The target is a glutaredoxin domain-containing protein from unclassified Caudoviricetes.

Target sequence, possibly one domain of the protein: MKALIYSKQLCNYCVKAKALLEERGVSFELVDCTFSTELTKEMMNRSGQKTFPQIFLDGVHIGGCDDLVALDQSGGLIAG

Starting nanobody, numbered sequentially along the chain: QVQLAETGGGLVQPGGARTLSCAASESMSDFKRMGWYRQAPGKPRELVAEIKSNGYTYYGDSLKGRFTISRDNAANTVNLQMNNLAPEDTALYYCNALFRARGNANLYWGQGTQVTVSS

Co-folded model of the target and the binder:
Amino acid sequence: MKALIYSKQLCNYCVKAKALLEERGVSFELVDCTFSTELTKEMMNRSGQKTFPQIFLDGVHIGGCDDLVALDQSGGLIAG
Amino acid sequence: QVQLAETGGGLVQPGGARTLSCAASESMSDFKRMGWYRQAPGKPRELVAEIKSNGYTYYGDSLKGRFTISRDNAANTVNLQMNNLAPEDTALYYCNALFRARGNANLYWGQGTQVTVSS
Repeated sequence: MKALIYSKQLCNYCVKAKALLEERGVSFELVDCTFSTELTKEMMNRSGQKTFPQIFLDGVHIGGCDDLVALDQSGGLIAG
Repeated sequence: QVQLAETGGGLVQPGGARTLSCAASESMSDFKRMGWYRQAPGKPRELVAEIKSNGYTYYGDSLKGRFTISRDNAANTVNLQMNNLAPEDTALYYCNALFRARGNANLYWGQGTQVTVSS
């Protein structure tokens, strides 16, 4: 399972989401949107959301940090 | 546990149309998103279309304008209308859903339905 996370600096939920992915051994690509209006627009278009983080697992949009936590509570984060 | 059932696959002529349906065993009110993915032989699985619980839709880059995703709450289905089909649309089409209830979330996949566009 492979994640993609749209993130920015000084974002507590972004830190929490990244930490959870690391703890579960889920490989991820980080897209840092801090200084890029282009990447922020990409995130909003792909997710339909305006907040950070936004997380995709194998191309499937999961949502933000609380959605990732909810998935983890059901055993949905699989190492690799 | 959610079960997803795809219907509507089969053989179709080039230029034809087809509607795929994905029926869920749980109420649509509990899903955050539902979507269609496809995989052709020797190719990676790719997003076709998705729809969020708030009605937001997103389409794969190569499919703009030919495919439309919609939700039917009365039938408890998510449908994919495919128009102007070509041989390159031949693939196994999968339904996928993200359900969230009471602080938990789960990802579910259907078994897939084959669409074959004859040349």

Every structure and every change in binding described here is a computed prediction, and none has been confirmed by measurement.

Round 1 changes the starting nanobody in CDR2, N to P at position 54 and Y to L at position 58. Predicted affinity decreases sharply. Position 54 has no steady contact either way. The binder's Y58 lies against target N45 and R46, whereas the shorter leucine meets S47 and G48. Binder R45 gains a hydrogen bond to the target's D58 backbone, but binder R33 and K52 stop packing on target H61, and Y56 loses its bond to the N45 backbone. The starting design remains the running best.

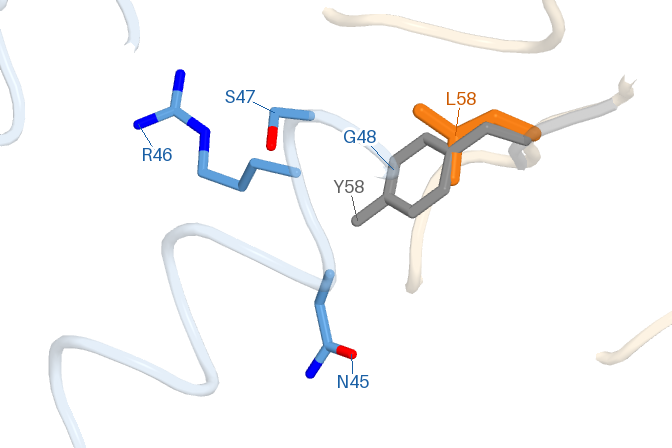
Y to L at position 58 near target N45, R46, S47 and G48, with the old binder laid onto the new pose (old side chain gray, new one orange, target residues blue). The close-ups each come from a single predicted structure, whose polar contacts are dashed; the discussion ignores those that don't recur across predictions.

Round 2 substitutes R to K at position 100 and L to P at position 107, both in CDR3. The variant ranks far worse and is set aside. The binder's R100 forms a salt bridge with target D67, and its L107 rests on target I62. Lysine keeps the charge with less reach, and proline restricts the backbone, but the complex cannot be modelled reliably, so neither explanation can be checked.

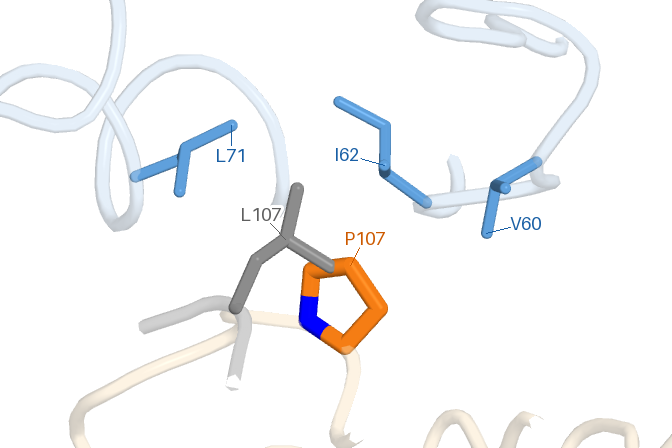
L to P at position 107, with target V60, I62 and L71.

Round 3 combines K to R at position 32, Y to A at position 58 and N to G at position 106. It falls far behind in the prediction and is dropped. No dependable binding geometry emerges. Arginine could in principle keep the salt bridge from binder K32 in CDR1 to target D67, while alanine removes the ring that covers target N45 and R46, and glycine may loosen CDR3.

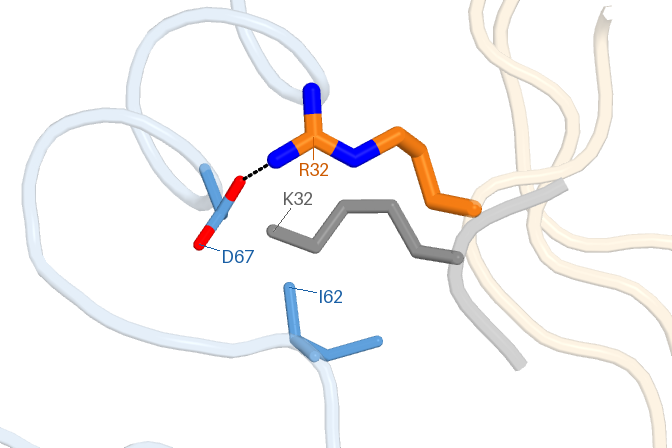
K to R at position 32, with target I62 and D67.

Round 4 brings Y to E at position 58, L to F at position 98, R to S at position 100 and N to W at position 106. The set is predicted to be strongly deleterious and is not kept. The nanobody's placement becomes uncertain. Serine cannot replace the binder's R100 salt bridge to target D67, and phenylalanine adds bulk where binder L98 meets target I62, so there are several possible causes.

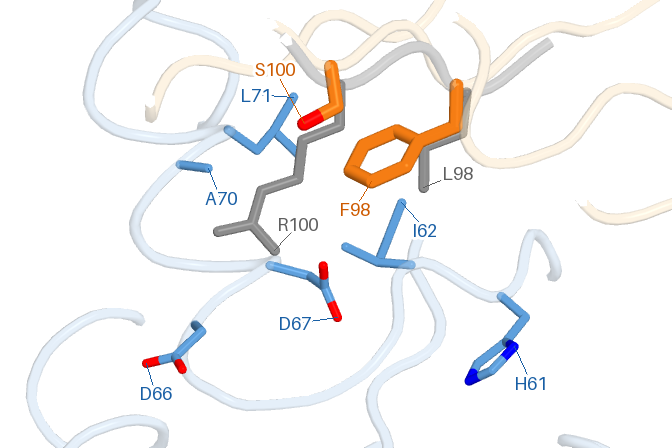
L to F at position 98 and R to S at position 100, with target H61, I62, D66, D67, A70 and L71.

Round 5 tries K to R at position 32, R to N at position 33, E to D at position 50 and Y to R at position 58. Together they are predicted to be neutral, and the running best stands. Binder R32 keeps the salt bridge to target D67. Binder R58 packs on target R46 and F56 and hydrogen bonds to the G59 backbone. Meanwhile binder N33 only grazes the target, D50 has no steady contact, and A105 loses its backbone bond to target A70. Gains and losses may cancel.

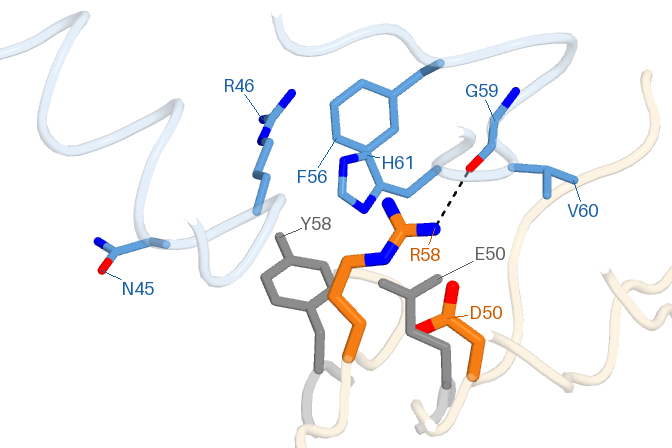
Y to R at position 58 and E to D at position 50, with target N45, R46, F56, G59, V60 and H61.

Round 6 makes the substitutions Y to H at position 56, L to K at position 98, A to V at position 105 and L to I at position 107. The variant underperforms badly in silico and is discarded. All of the original residues touch the target, and no trustworthy pose remains without them. One plausible cost is the charged lysine at binder position 98, where leucine faces the target's hydrophobic I62.

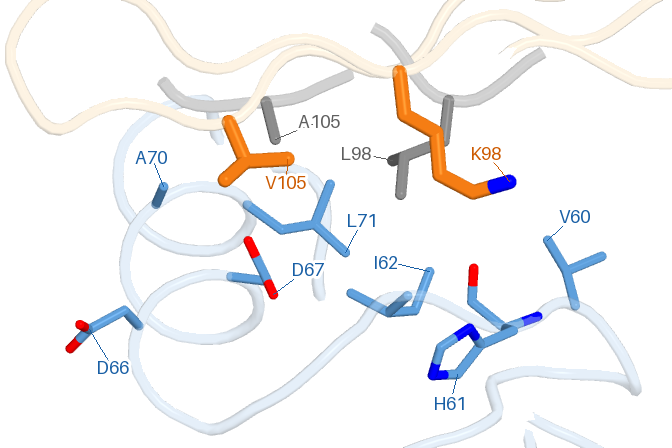
A to V at position 105 and L to K at position 98, with target V60, H61, I62, D66, D67, A70 and L71.

Round 7 pairs R to L at position 33 with A to L at position 105. Predicted affinity increases, and this becomes the running best. Like alanine, binder L105 packs on target A70 and L71 and hydrogen bonds through its backbone to A70 and S74, but it also reaches D67. Binder N106 gains a hydrogen bond to S74, L107 moves from target I62 to V60, and R100 stops packing on A70. Binder L33 only brushes target H61, which arginine packed against. Fuller coverage of the target helix is a likely source of the gain, though neither substitution is tested alone.

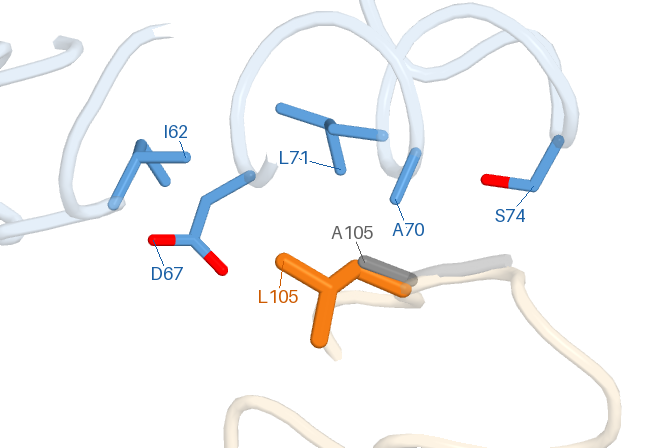
A to L at position 105, with target I62, D67, A70, L71 and S74.

Round 8 introduces L to F at position 33, Y to F at position 58 and N to D at position 104. The result ranks much worse and is not carried forward. Binder position 58 gives up only a hydroxyl, and L33 and N104 hardly touch the target beforehand. The old contacts do not explain so large a loss, and the new pose is too uncertain to read.

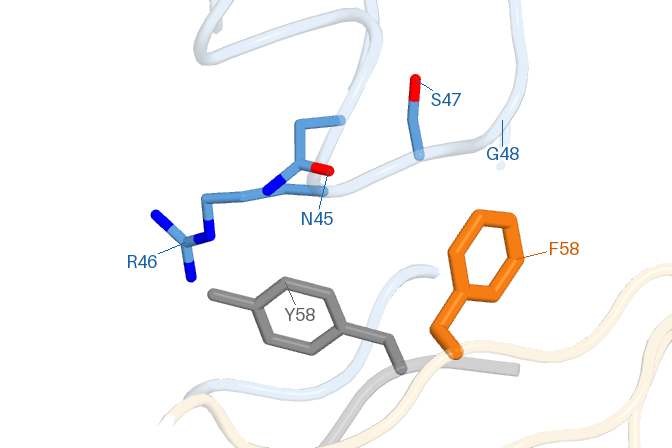
Y to F at position 58, with target N45, R46, S47 and G48.

In round 9 the substitutions are Y to T at position 58 and L to I at position 105. Predicted affinity drops steeply, so the round 7 design stays. Binder I105 reproduces leucine's contacts, but the small T58 scarcely reaches target N45 and R46, and binder K52 loses its hydrogen bond to the S47 backbone. This suggests a weakened CDR2 contact, without clearing isoleucine.

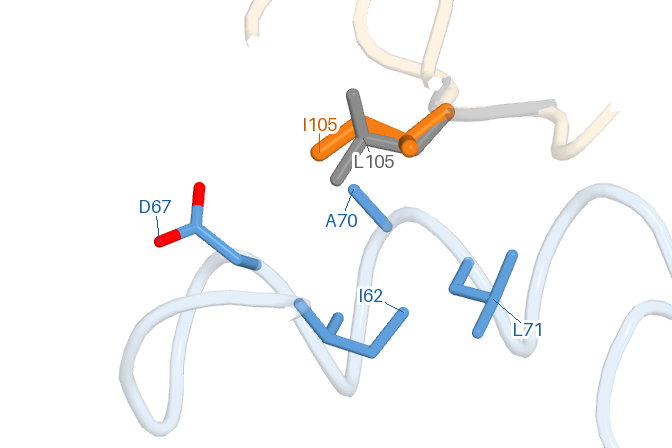
L to I at position 105, with target I62, D67, A70 and L71.

Round 10 tests K to F at position 32, Y to S at position 58, L to I at position 98 and N to Q at position 106. It comes out far behind in the prediction and is dropped. The nanobody shifts on the target. Binder F32 packs on target A70 and L71 with no salt bridge to D67, S58 bonds to target Q49, I98 nearly loses target I62, and Q106 lets go of S74. New hydrogen bonds form to target H61 and I62, but apparently do not compensate, and binder Y37 leaves target G59 and V60.

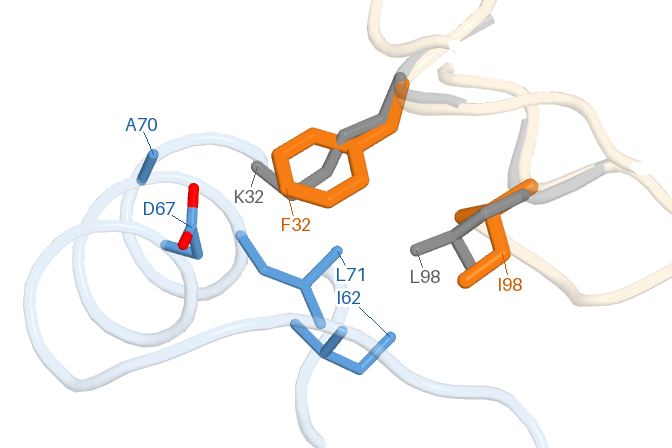
K to F at position 32 and L to I at position 98 near target I62, D67, A70 and L71, with the old binder laid onto the new pose.

Round 11 applies E to F at position 50, G to I at position 103 and L to W at position 107. The combination is predicted to be highly deleterious and is not retained. Binder E50 and G103 sit at the margins of contact, while L107 lies on target V60. Each replacement is bulkier, so crowding is conceivable, but there is no reliable model of the complex to show it.

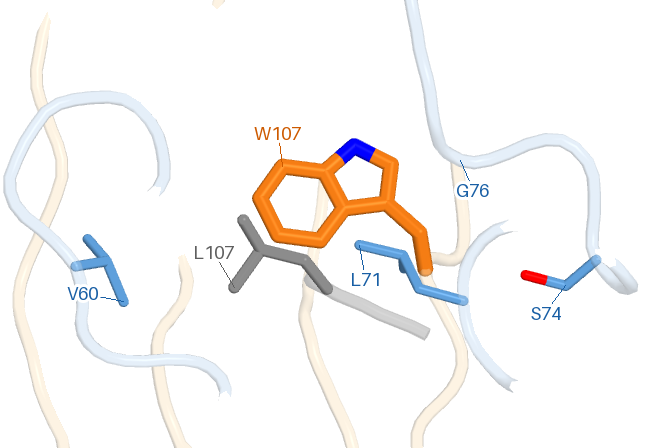
L to W at position 107, with target V60, L71, S74 and G76.

Round 12 takes E to F at position 50, Y to F at position 56, Y to G at position 58 and L to K at position 105. It ranks far worse, leaving the running best unchanged. The binding mode is unresolved. Glycine strips away the binder side chain covering target N45 and R46, and lysine brings a charge to a position facing the nonpolar target A70 and L71. Either could be costly.

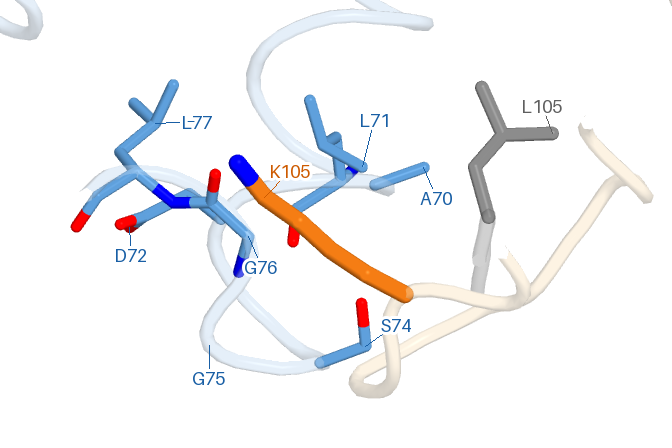
L to K at position 105 near target A70, L71, D72, S74, G75, G76 and L77, with the variant laid onto the earlier design's pose.

Round 13 consists of Y to D at position 56, L to N at position 105 and N to K at position 106. This variant underperforms by a wide margin in silico and is set aside. No convincing pose is found. Small polar residues replace the binder's ring over target S47 and G48 and its leucine on A70 and L71, which probably sacrifices packing at both ends of the site.

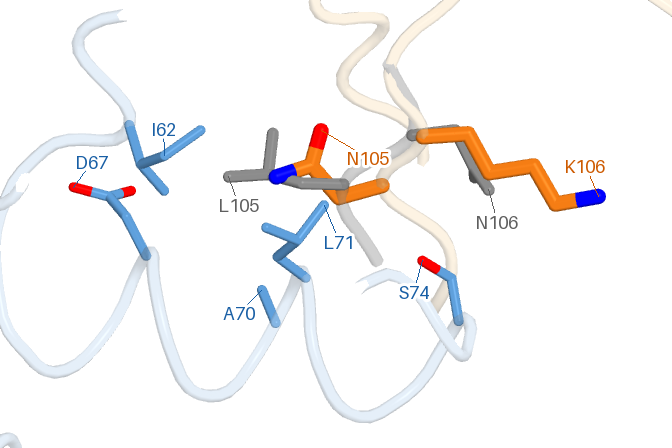
L to N at position 105 and N to K at position 106 near target I62, D67, A70, L71 and S74, with the variant laid onto the earlier design's pose.

Round 14 changes K to H at position 32, L to V at position 33, Y to L at position 58 and N to L at position 104. Predicted affinity decreases, and the variant is not kept. The nanobody is displaced: binder H32 meets target L71 instead of D67, V33 meets V60, L58 meets S47 and H61, and L104 meets G80. As in round 10, replacing binder K32 and Y58 together accompanies a shift that pulls Y37 off target G59 and V60, suggesting that they help set the orientation.

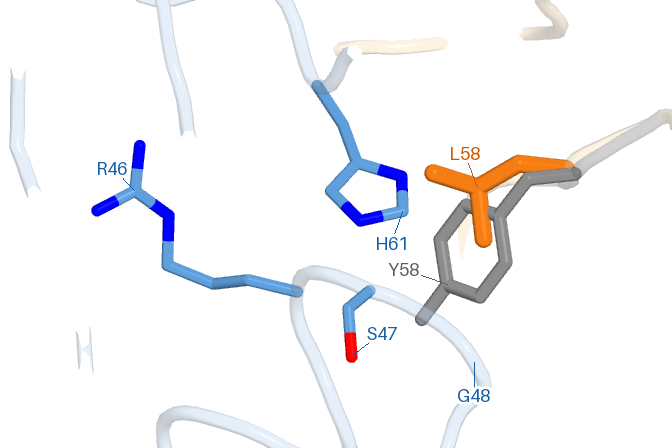
Y to L at position 58 near target R46, S47, G48 and H61, with the old binder laid onto the new pose.

Round 15 combines M to I at position 28, F to A at position 31, Y to F at position 56 and N to L at position 104. It outperforms the running best in silico and replaces it. Binder positions 28 and 31 make no steady contact before or after. Binder F56 gives up tyrosine's hydrogen bond to the target's N45 backbone but extends its packing from S47 and G48 to R46. Binder L104 settles on target Q73 and S74, which asparagine only skimmed. Added packing may explain the gain. Both substitutions appeared earlier in losing combinations, a reminder that a group's result is no verdict on each member.

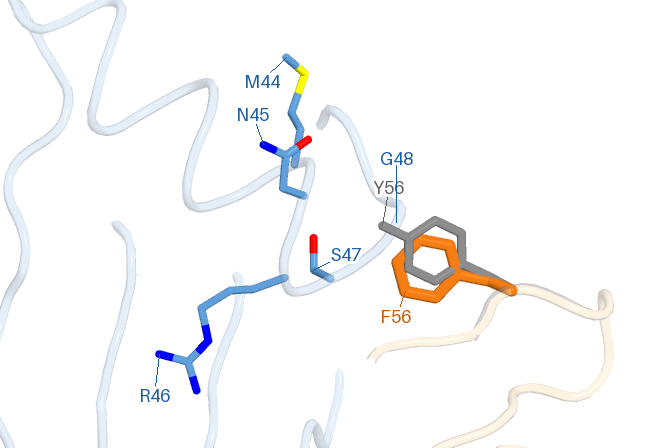
Y to F at position 56, with target M44, N45, R46, S47 and G48.

Round 16 substitutes F to R at position 56, Y to R at position 58, G to Y at position 103 and L to N at position 105. The variant falls well behind in the prediction and is discarded. Its position on the target is uncertain. Arginines replace the binder's CDR2 rings beside the positive target R46, and the leucine on target A70 and L71 is gone. Since R58 was accommodated in round 5, it need not be the cause.

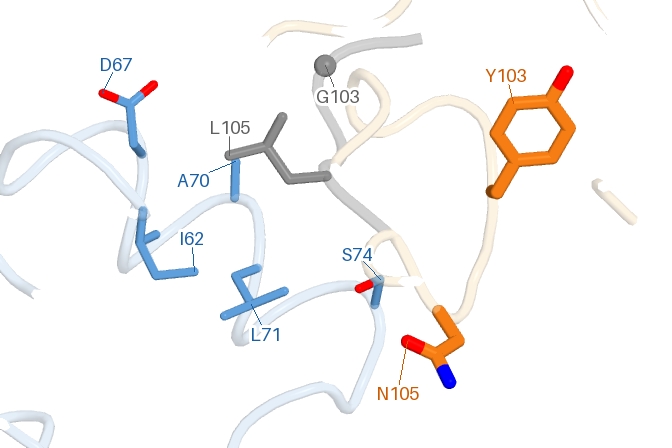
L to N at position 105 and G to Y at position 103 near target I62, D67, A70, L71 and S74, with the variant laid onto the earlier design's pose.

Round 17 makes D to N at position 30, L to N at position 33 and F to Y at position 99. The set is predicted to be beneficial and becomes the running best. Binder positions 30 and 99 have no steady contact in either form. Binder L33, by now packed on target H61, gives way to an asparagine that hydrogen bonds to the H61 backbone. Binder E50 bonds to that backbone too, while K52 loses its bond to target S47. Polar partners seem to suit this target strand, although N33 made no such bond in round 5, where position 50 was the shorter aspartate.

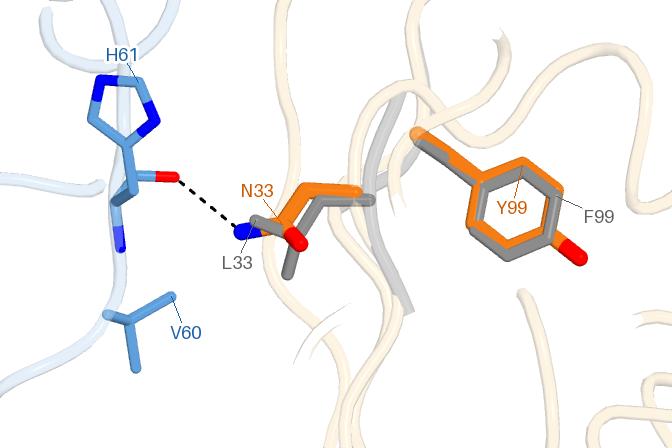
L to N at position 33 and F to Y at position 99, with target V60 and H61.

Round 18 tries F to H at position 56, Y to W at position 58, L to I at position 105 and N to D at position 106. It ranks worse and is not carried forward. Binder W58, I105 and D106 preserve their predecessors' contacts. Binder H56 bonds to the target's N45 backbone and still touches G48, but no longer packs on R46 and S47. Trading packing for a hydrogen bond may be the cost here.

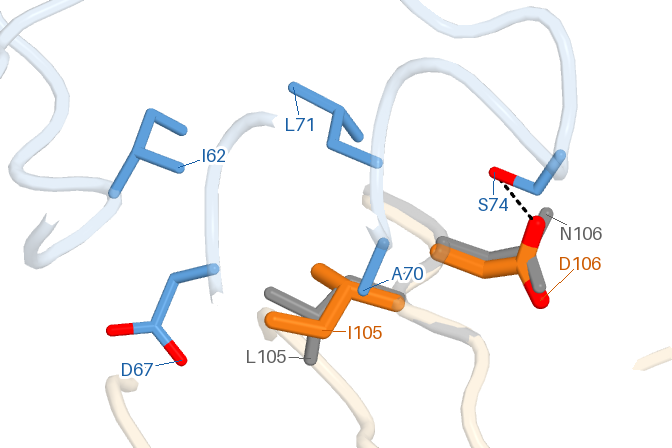
L to I at position 105 and N to D at position 106, with target I62, D67, A70, L71 and S74.

Round 19 brings L to F at position 98, L to I at position 105 and N to V at position 106. Predicted affinity decreases greatly, and the running best holds. Binder F98 spreads over target V60 as well as I62, while L107 loses V60 and E50 loses its bond to the target's H61 backbone, perhaps because the ring crowds the interface. Binder I105 keeps the same contacts, but V106 lacks a polar side chain to bond with target S74.

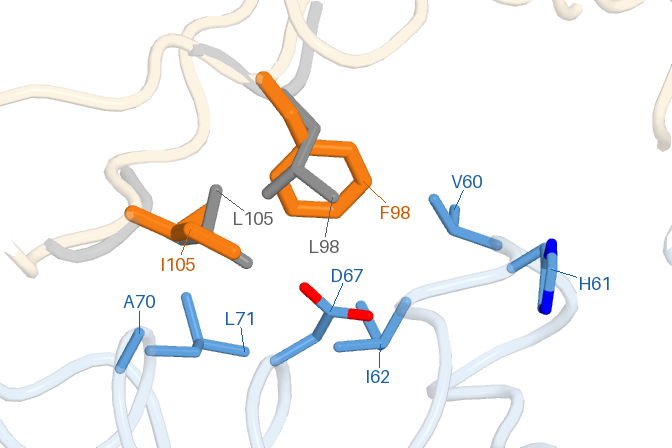
L to I at position 105 and L to F at position 98, with target V60, H61, I62, D67, A70 and L71.

The overall best is the round 17 design, which carries the substitutions of rounds 7, 15 and 17. It ranks far better than the start, and its interface is predicted with confidence.

Final nanobody: QVQLAETGGGLVQPGGARTLSCAASESISNAKNMGWYRQAPGKPRELVAEIKSNGFTYYGDSLKGRFTISRDNAANTVNLQMNNLAPEDTALYYCNALYRARGLLNLYWGQGTQVTVSS

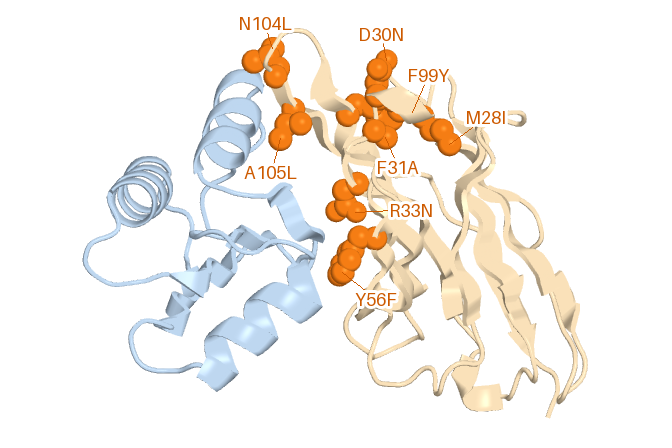
The whole final complex, with the target in pale blue, the binder in pale orange and the side chains that differ from the start as orange spheres.

Along the target's helix from D67 to S74, the predictions favor a positive residue at binder position 32 to pair with D67, leucine at 104 on Q73, leucine at 105 on D67, A70 and L71 with its backbone bonds intact, and asparagine at 106 bonding to S74. On the target's strand, they favor hydrophobic packing from binder L98 on I62 and from Y37, L107 and W109 on V60, with N33, E50 and K52 as polar partners for H61. Around target N45 to G48, they favor the binder's aromatic F56 and Y58, with E50 forming a salt bridge to R46.

The predictions argue against smaller side chains at binder position 58, loss of the positive charge at 32, polar or beta-branched residues at 105, and extra bulk at 98 or 107. Every substitution was tested in combination, so these preferences are inferences about individual positions.